User: The target is an acetyltransferase (GNAT) family protein from Actinomycetes.

Target sequence: MWAHILRLDPAPGRIVVAERDGRVAGFAFAGSAQHPDARKNTEPARDLHLFSIYLLADEHGAGAGHALLEATIGQNPAQLWVIGANEHARRFYERHGFEPDGCMVEDPELNGIVEFRMVR

Starting antibody Fv, with heavy (HC) and light (LC) chains each numbered sequentially: VH: EVQLVQSGAEVKKPGESLKISCKGSGYTFTSYYIGWVRQMPGKGLEWMGIIFAKNGETRYSPSFQGQVTISADKSITTAYLQWSSLKASDTAMYYCARTPLGWGFDYWGQGTLVTVSS VL: DIVMTQTPLSSPVTLGQPASISCRSSQSLSYGDGDNFISWLQQRPGQPPRLLIYDDGNRASGVPDRFSGSGAGTDFTLKISRVEAEDVGVYYCMQMVYRPFTFGGGTKVEIK

Structure prediction before any mutation:
């Protein structure tokens, strides 16, 4: 089974897309932690921010998530916001060296949803 | 095994101060939030606030902001809940509980009963 | 504040029979593709609460498979397929999506 990473570098950052058999299997988006959507009125902990990583449910455990991370942020120090206690997402980020740094915001763009920052 | 062990029951008078403790063991204390939850006699559960053990960052429920202080001492893997001046209405069971990154309280302490009466 | 409304308040059940507990939130607790950010707690008599179900339908470690969670949006259900004597207690739903974090009022399960 084949997965390919397509890289798109629009402002404000980098978008990568994973394909399997000509269909989108997932994507990731990373860029400057100075972007307002990364700052959320806080001081950044890193220069690089992972804005999103998304996989279709049947792609979990197939290595596509690792590939998307590598293609967007590589091995660089980075930060991200995580919503709620999605155990799968938390374990995925922890496996890739992320840990919470205690920063927590109520995101007005998401109707006040609580988000937690992780860093590596 | 993960354990949260709380300090023993307290009987106090109105106006007195109190600091109760919650000692964590069996996990990396600095990687988790500790929350405090009140249960008044015969009532349900109320979230009071949380603290991130690594750096002491706290967030309070609006109902408890300014009423209690939540703190932690990571060198002895212990979180605290304290009152500067107790009221009879503070009579309740107080639980500490651990949460990984904002979802659910996965391990709970045994509770500390605080009784405030003249 | 997110109000979590549980029904019924009390659920007397014959041993071996099912029990069903409903929780309704005042705002949607669903976000993203299929994620429902609700948890369920059990408090046996004289004991601290314990986590049963997290992140929609996931059972916490050591929780028997007779406990299941389901739902979406604002409506969630905890089911006990065959109630055993050890299941007596008060059950709470909980959300940590919006601050302040809030619990339902509780549902007492008891043997009749």
């Amino acid at each position: 089974m084949w997965a390919h990473i397509l890289r798109l570098d629009p402002a404000p950052g980098r978008i990568v897309v994973a394909e399997r058999d000509g269909r989108v299997a997932g994507f990731a988006f990373a860029g400057s932690a100075q972007h307002p959507d990364a700052r959320k009125n806080t001081e950044p902990a890193r220069d690089l921010h992972l804005f999103s990583i998304y996989l279709l449910a049947d792609e979990h455990g197939a290595g596509a998530g690792h590939a998307l991370l590598e293609a967007t942020i590589g091995q660089n120090p980075a930060q991200l916001w995580v919503i709620g206690a999605n155990e799968h997402a938390r374990r995925f980020y922890e496996r890739h060296g992320f840990e919470p740094d205690g920063c927590m915001v109520e995101d007005p763009e998401l109707n006040g949803i609580v988000e937690f920052r992780m860093v590596r | 095994e993960v354990q949260l062990v709380q300090s023993g029951a307290e009987v106090k008078k109105p106006g007195e101060s109190l600091k109760i403790s919650c000692k964590g063991s069996g996990y990396t204390f600095t990687s988790y939030y500790i929350g405090w939850v009140r249960q008044m006699p015969g009532k349900g559960l109320e979230w009071m606030g949380i603290i991130f053990a690594k750096n002491g960052e706290t967030r309070y429920s609006p109902s408890f902001q300014g009423q209690v202080t939540i703190s932690a001492d990571k060198s002895i893997t212990t979180a605290y809940l304290q009152w500067s001046s107790l009221k009879a209405s503070d009579t309740a069971m107080y639980y500490c509980a651990r949460t990984p990154l904002g979802w659910g309280f996965d391990y709970w302490g045994q509770g500390t009963l605080v009784t405030v009466s003249s | 504040d997110i109000v979590m409304t549980q029904t019924p308040l009390s659920s007397p059940v014959t041993l071996g029979q099912p029990a069903s507990i409903s929780c309704r939130s005042s705002q949607s607790l669903s976000y993203g593709d299929g994620d429902n950010f609700i948890s369920w707690l059990q408090q046996r008599p004289g004991q601290p609460p314990r986590l049963l179900i997290y992140d929609d339908g996931n059972r916490a470690s050591g929780v028997p498979d007779r406990f299941s969670g389901s739902g979406a949006g604002t409506d969630f259900t905890l089911k006990i397929s065959r109630v055993e004597a050890e299941d007596v207690g008060v059950y709470y739903c909980m959300q940590m999506v919006y601050r302040p974090f809030t619990f339902g009022g509780g549902t007492k399960v008891e043997i009749k």

Model: Every structure and binding outcome here is a prediction from a modeled interface, not a measurement.

User: How would you describe the impact of F to T at HC position 52?

Model: Strongly negative, by prediction. HC F52 lies against target P100, D101 and G102, while the threonine candidate cannot be placed reliably. A small polar side chain probably cannot replace the ring's broad contact with this loop.

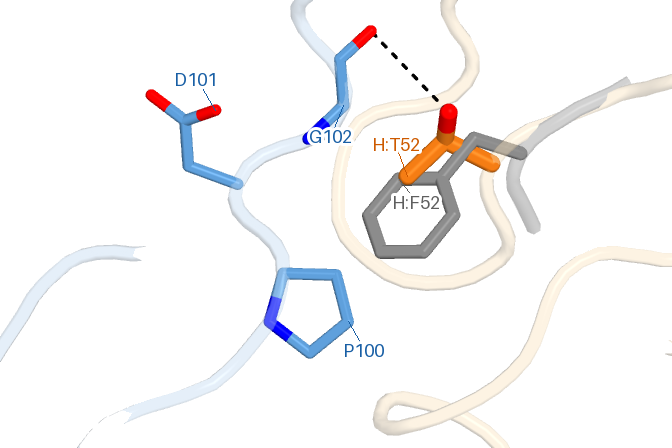
F to T at HC position 52, with the old side chain gray, the new one orange, and target P100, D101 and G102 blue. These views use one predicted model apiece and draw its polar contacts as dashes; the description keeps to bonds found in a majority of the models.

User: Where does L to S at HC position 101 land relative to the running best?

Model: On par in predicted binding, so leucine stays. It touches target R90, P100, F116 and M118, whereas serine reaches only F116. The contacts don't explain why that loss costs so little.

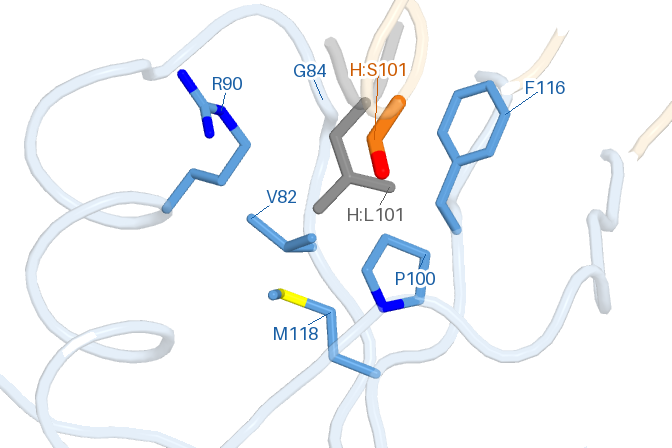
L to S at HC position 101, near target R90, P100, F116 and M118.

User: True or false: Y to I at LC position 98 changes binding very little.

Model: False; predicted binding deteriorates. The tyrosine rests on target G112 and I113, possibly helped by its flat ring. The isoleucine candidate's placement is too uncertain to describe its contacts.

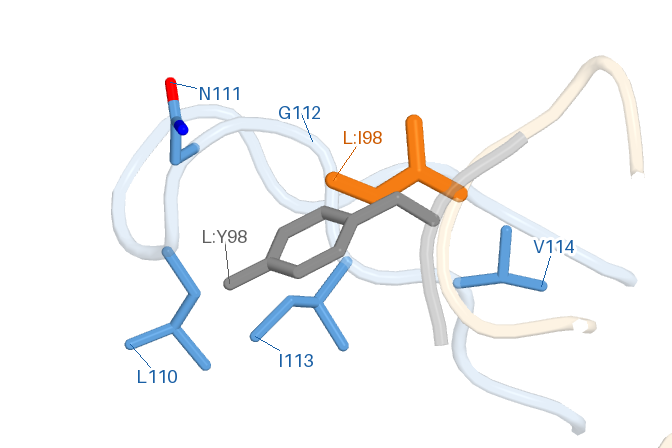
Y to I at LC position 98, beside target G112 and I113.

User: Could R to L at LC position 99 cost the binder some of its grip?

Model: No, the modeled grip tightens greatly, and this becomes the running best. Arginine contacts only target E106, forming a salt bridge. Leucine gives up the charge pair but touches M104 and V114 as well as E106, suggesting that covering this hydrophobic patch matters more.

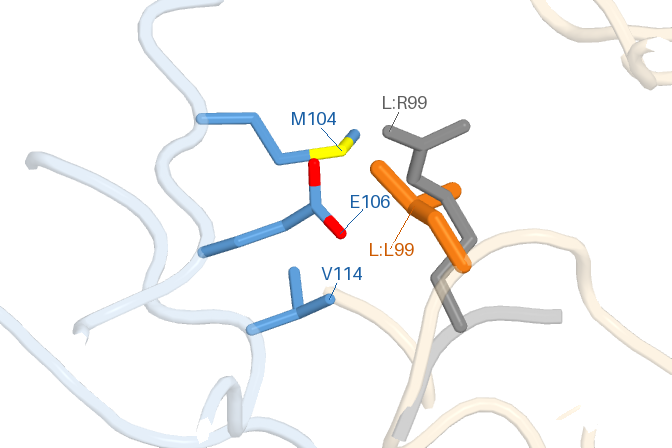
R to L at LC position 99, with target M104, E106 and V114.

User: Is L to N at LC position 99 likely to strengthen binding?

Model: No, it is predicted to weaken it. Asparagine hydrogen-bonds to target E106 but leaves M104 and V114. Elsewhere, HC E57 meets target G102, and HC Y33 loses target M104. Again, a polar bond seems a poor trade for hydrophobic contact.

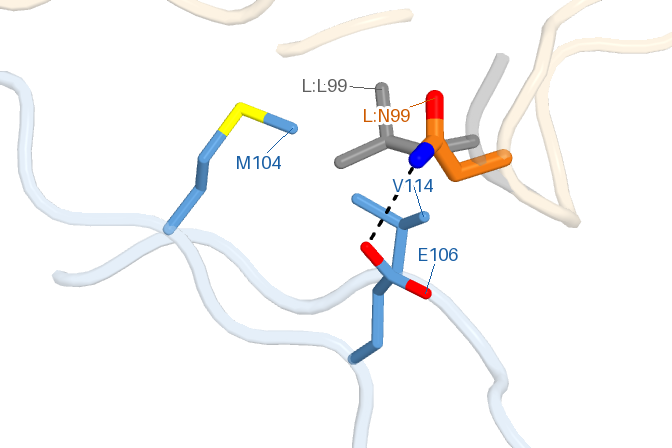
L to N at LC position 99, facing target M104, E106 and V114.

User: What is the impact of G to P at HC position 102 together with V to W at LC position 97?

Model: Negative, the predictions suggest. Glycine only grazes target A85 and F116, while proline sits against G84 and F116. Tryptophan keeps valine's contact with target I113 and its backbone hydrogen bond to V114, adding bulk without new partners. Neither edit can be blamed alone.

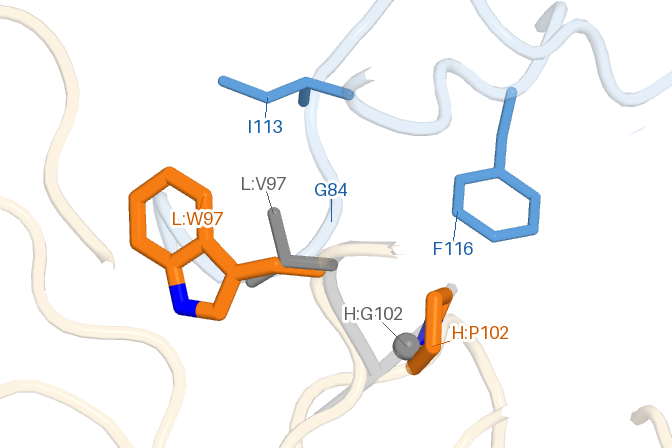
G to P at HC position 102 and V to W at LC position 97, with target G84, I113 and F116.

User: Where does the candidate with D to E at LC position 35 land?

Model: Level with the running best in predicted binding, so it isn't kept. Aspartate just brushes target N86, and glutamate finds no lasting partner, which fits a peripheral position.

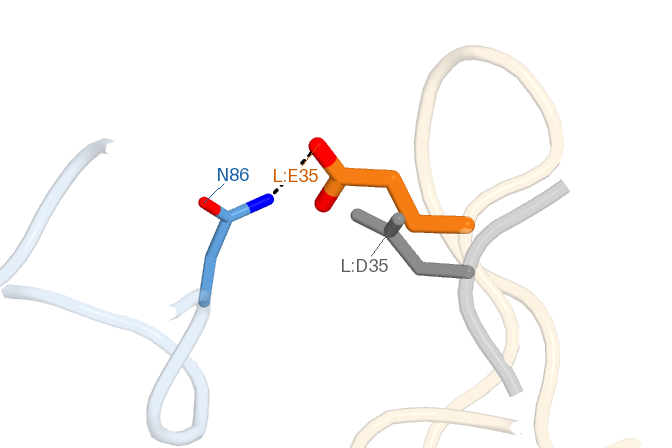
D to E at LC position 35, near target N86.

User: True or false: R to E at HC position 59 makes little difference.

Model: False; computed binding worsens. Both side chains touch target M104, but glutamate loses arginine's hydrogen bond to that residue's backbone. Its negative charge may also sit poorly near target E106.

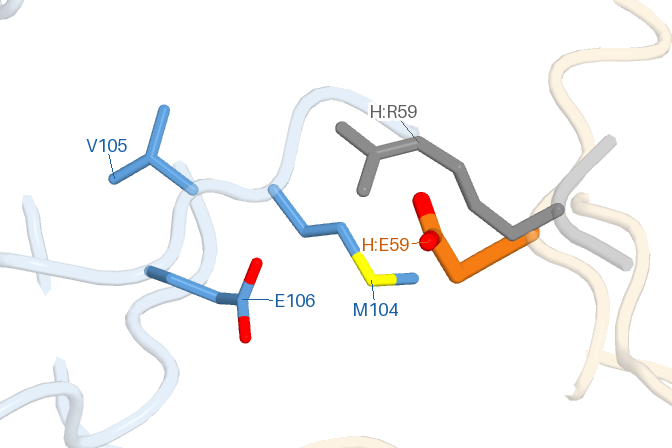
R to E at HC position 59, alongside target M104, V105 and E106.

User: Could E to N at HC position 57, plus P to Y at HC position 100, loosen the grip?

Model: No, the predicted grip tightens, and both edits enter the running best. Asparagine hydrogen-bonds to the backbone of target G102, which glutamate only skims. Where proline has no stable contact, tyrosine reaches target R90, E94 and P100 and hydrogen-bonds to E94. HC R59 also gains a salt bridge with target E106, and LC F37 meets target G84. Either edit, or both, may be responsible.

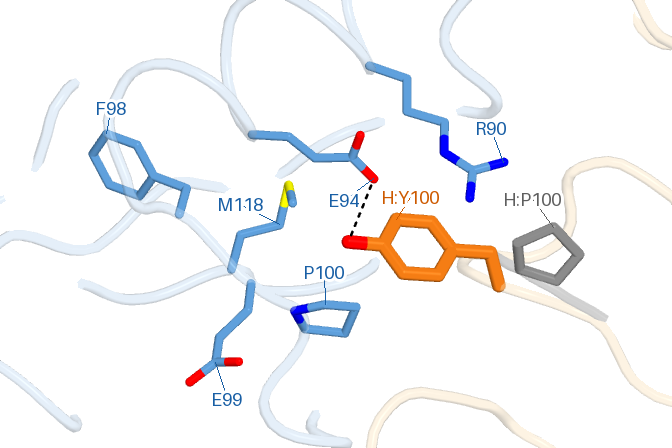
P to Y at HC position 100, with target R90, E94 and P100.

User: Is G to Y at HC position 102 likely to strengthen binding?

Model: No, weaker binding is expected. Glycine hardly reaches target F116, while tyrosine presses on both G84 and F116. However, HC N57 loses its hydrogen bond to target G102, so the added bulk may shift the binder's seating.

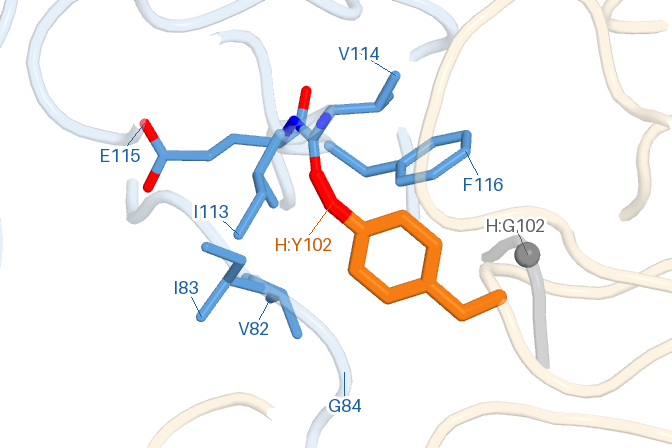
G to Y at HC position 102, near target G84 and F116.

User: How would you describe the impact of L to I at HC position 101?

Model: Negligible in the predictions, and leucine remains. In the running best it contacts target V82, P100, F116 and M118. Isoleucine keeps all but M118. As with serine, the position appears tolerant.

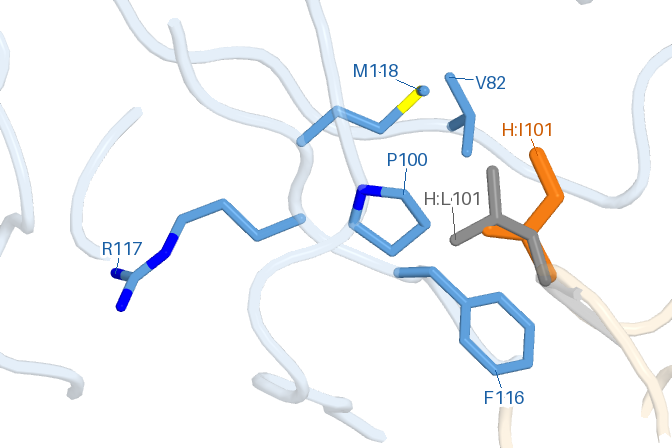
L to I at HC position 101, among target V82, P100, F116 and M118.

User: Where does a candidate with G to V at HC position 102 and Y to L at LC position 98 land?

Model: Far below the running best in predicted binding. Valine lies against target G84 and F116, where glycine makes little contact, and HC N57 again loses its bond to target G102. Leucine retains tyrosine's partners, target G112 and I113. Earlier candidates cast suspicion on both positions, but their shares can't be separated.

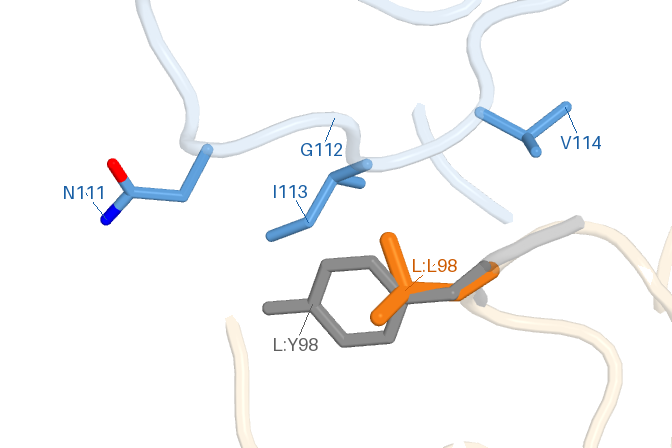
Y to L at LC position 98, beside target G112 and I113.

User: True or false: L to Y at LC position 99 changes binding very little.

Model: False; modeled binding declines. Tyrosine keeps contact with target E106 but loses M104 and V114. Its larger, rigid ring probably cannot settle where leucine does.

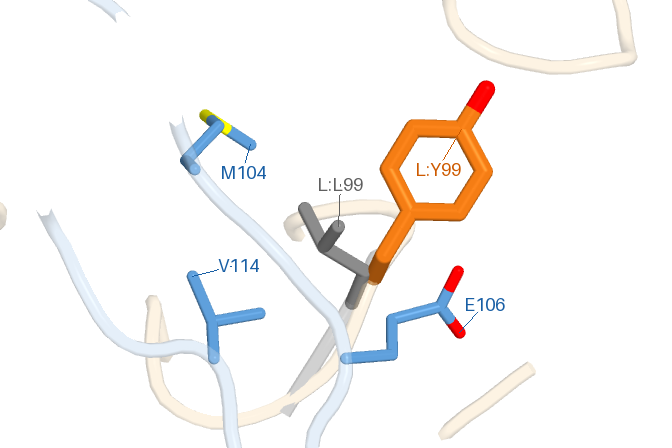
L to Y at LC position 99, with target M104, E106 and V114.

User: Could R to F at HC position 59, with L to H at LC position 99, cost some grip?

Model: Yes, the predicted grip loosens. Phenylalanine still touches target M104 but lacks arginine's bond to its backbone and the salt bridge to E106. Histidine keeps target E106 and adds a backbone hydrogen bond with G112, yet loses M104 and V114. LC Y31 also loses target L110, and LC F37 moves from target G84 to A85. Both edits remove plausible supports, so either could contribute.

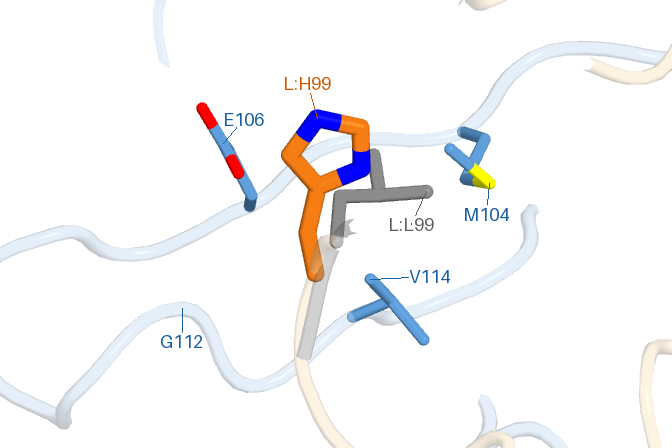
L to H at LC position 99, near target M104, E106, G112 and V114.

User: Is W to N at HC position 103 likely to strengthen binding?

Model: Yes, it is predicted to, and this candidate becomes the running best. Tryptophan leans on target G84, A85 and R90, while asparagine only grazes G84 and R90. Other residues gain contacts: HC L101 with target R90, LC F37 with target A85, and LC Y54 with target E87. Removing the large ring may let them settle closer.

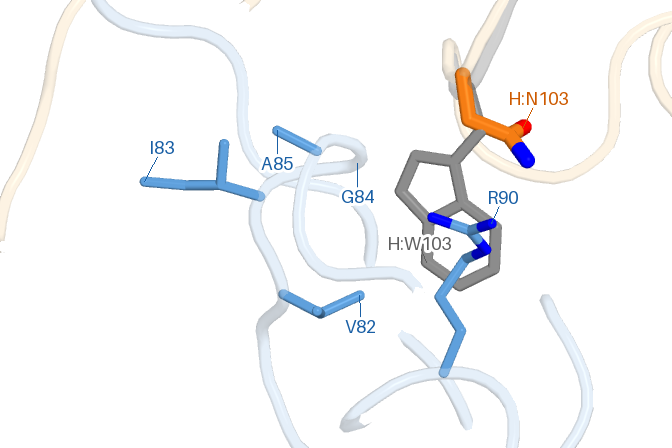
W to N at HC position 103, by target G84, A85 and R90.

User: What is the impact of N to S at HC position 55 combined with N to F at HC position 57?

Model: Negligible, by prediction, so neither is kept. The asparagines' hydrogen bonds to the backbone of target D101 and G102 disappear, and serine makes only faint contact. Phenylalanine spreads over target G102, C103 and M104, and HC Y33 gains a bond to the target G102 backbone. LC Y54 loses packing against target E87, as does LC L99 against target M104. Gains and losses may cancel.

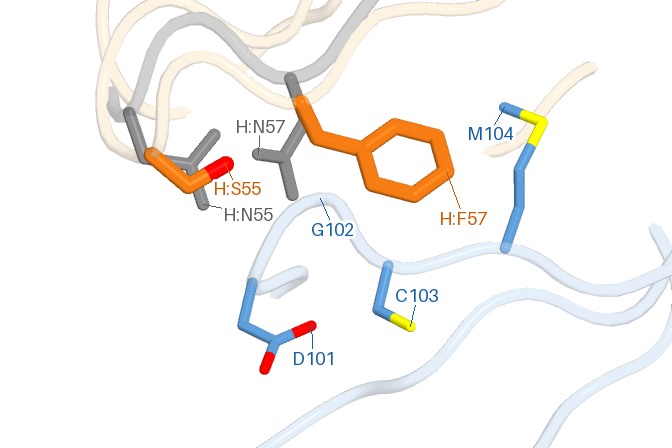
N to S at HC position 55 and N to F at HC position 57, along target D101, G102, C103 and M104.

User: Which candidate is best overall?

Model: The one combining R to L at LC position 99, E to N at HC position 57, P to Y at HC position 100 and W to N at HC position 103. Its predicted binding is far better than the start's, and its interface is modeled with confidence.

Its sequence: VH: EVQLVQSGAEVKKPGESLKISCKGSGYTFTSYYIGWVRQMPGKGLEWMGIIFAKNGNTRYSPSFQGQVTISADKSITTAYLQWSSLKASDTAMYYCARTYLGNGFDYWGQGTLVTVSS VL: DIVMTQTPLSSPVTLGQPASISCRSSQSLSYGDGDNFISWLQQRPGQPPRLLIYDDGNRASGVPDRFSGSGAGTDFTLKISRVEAEDVGVYYCMQMVYLPFTFGGGTKVEIK

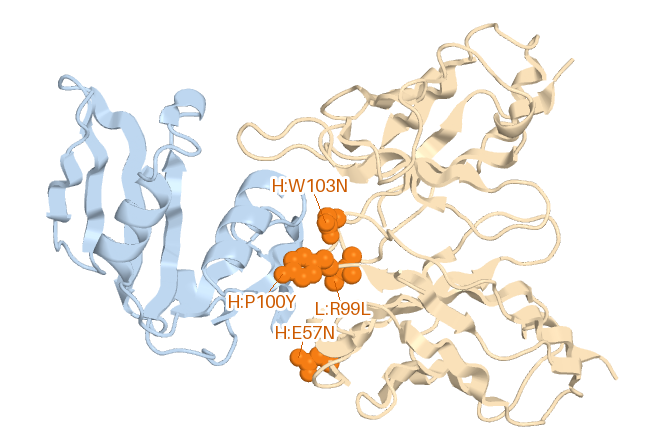
The whole final complex, with the target pale blue, the binder pale orange and side chains that differ from the start as orange spheres.

User: What does this target want from a binder?

Model: The predictions favor leucine at LC 99, covering target M104 and V114, over arginine, asparagine or tyrosine. They also favor aromatic rings at HC 52, against target P100 to G102, and at LC 98, against target G112 and I113. Arginine suits HC 59, where it bonds to the target M104 backbone and pairs with E106.

HC Y100, reaching the target helix at R90 and E94, and HC N57, bonding to the target G102 backbone, are favored as a pair, though serine at HC 55 with phenylalanine at HC 57 does about as well as the two asparagines. HC 101 tolerates serine or isoleucine despite its broad contacts, and LC 35 seems to matter little.

The predictions discourage an acid at HC 59, trading away the hydrophobic contacts of LC 99, and bulk near target G84. There, glycine at HC 102 and asparagine at HC 103 fare best, perhaps because they leave room for the rest of the interface to close.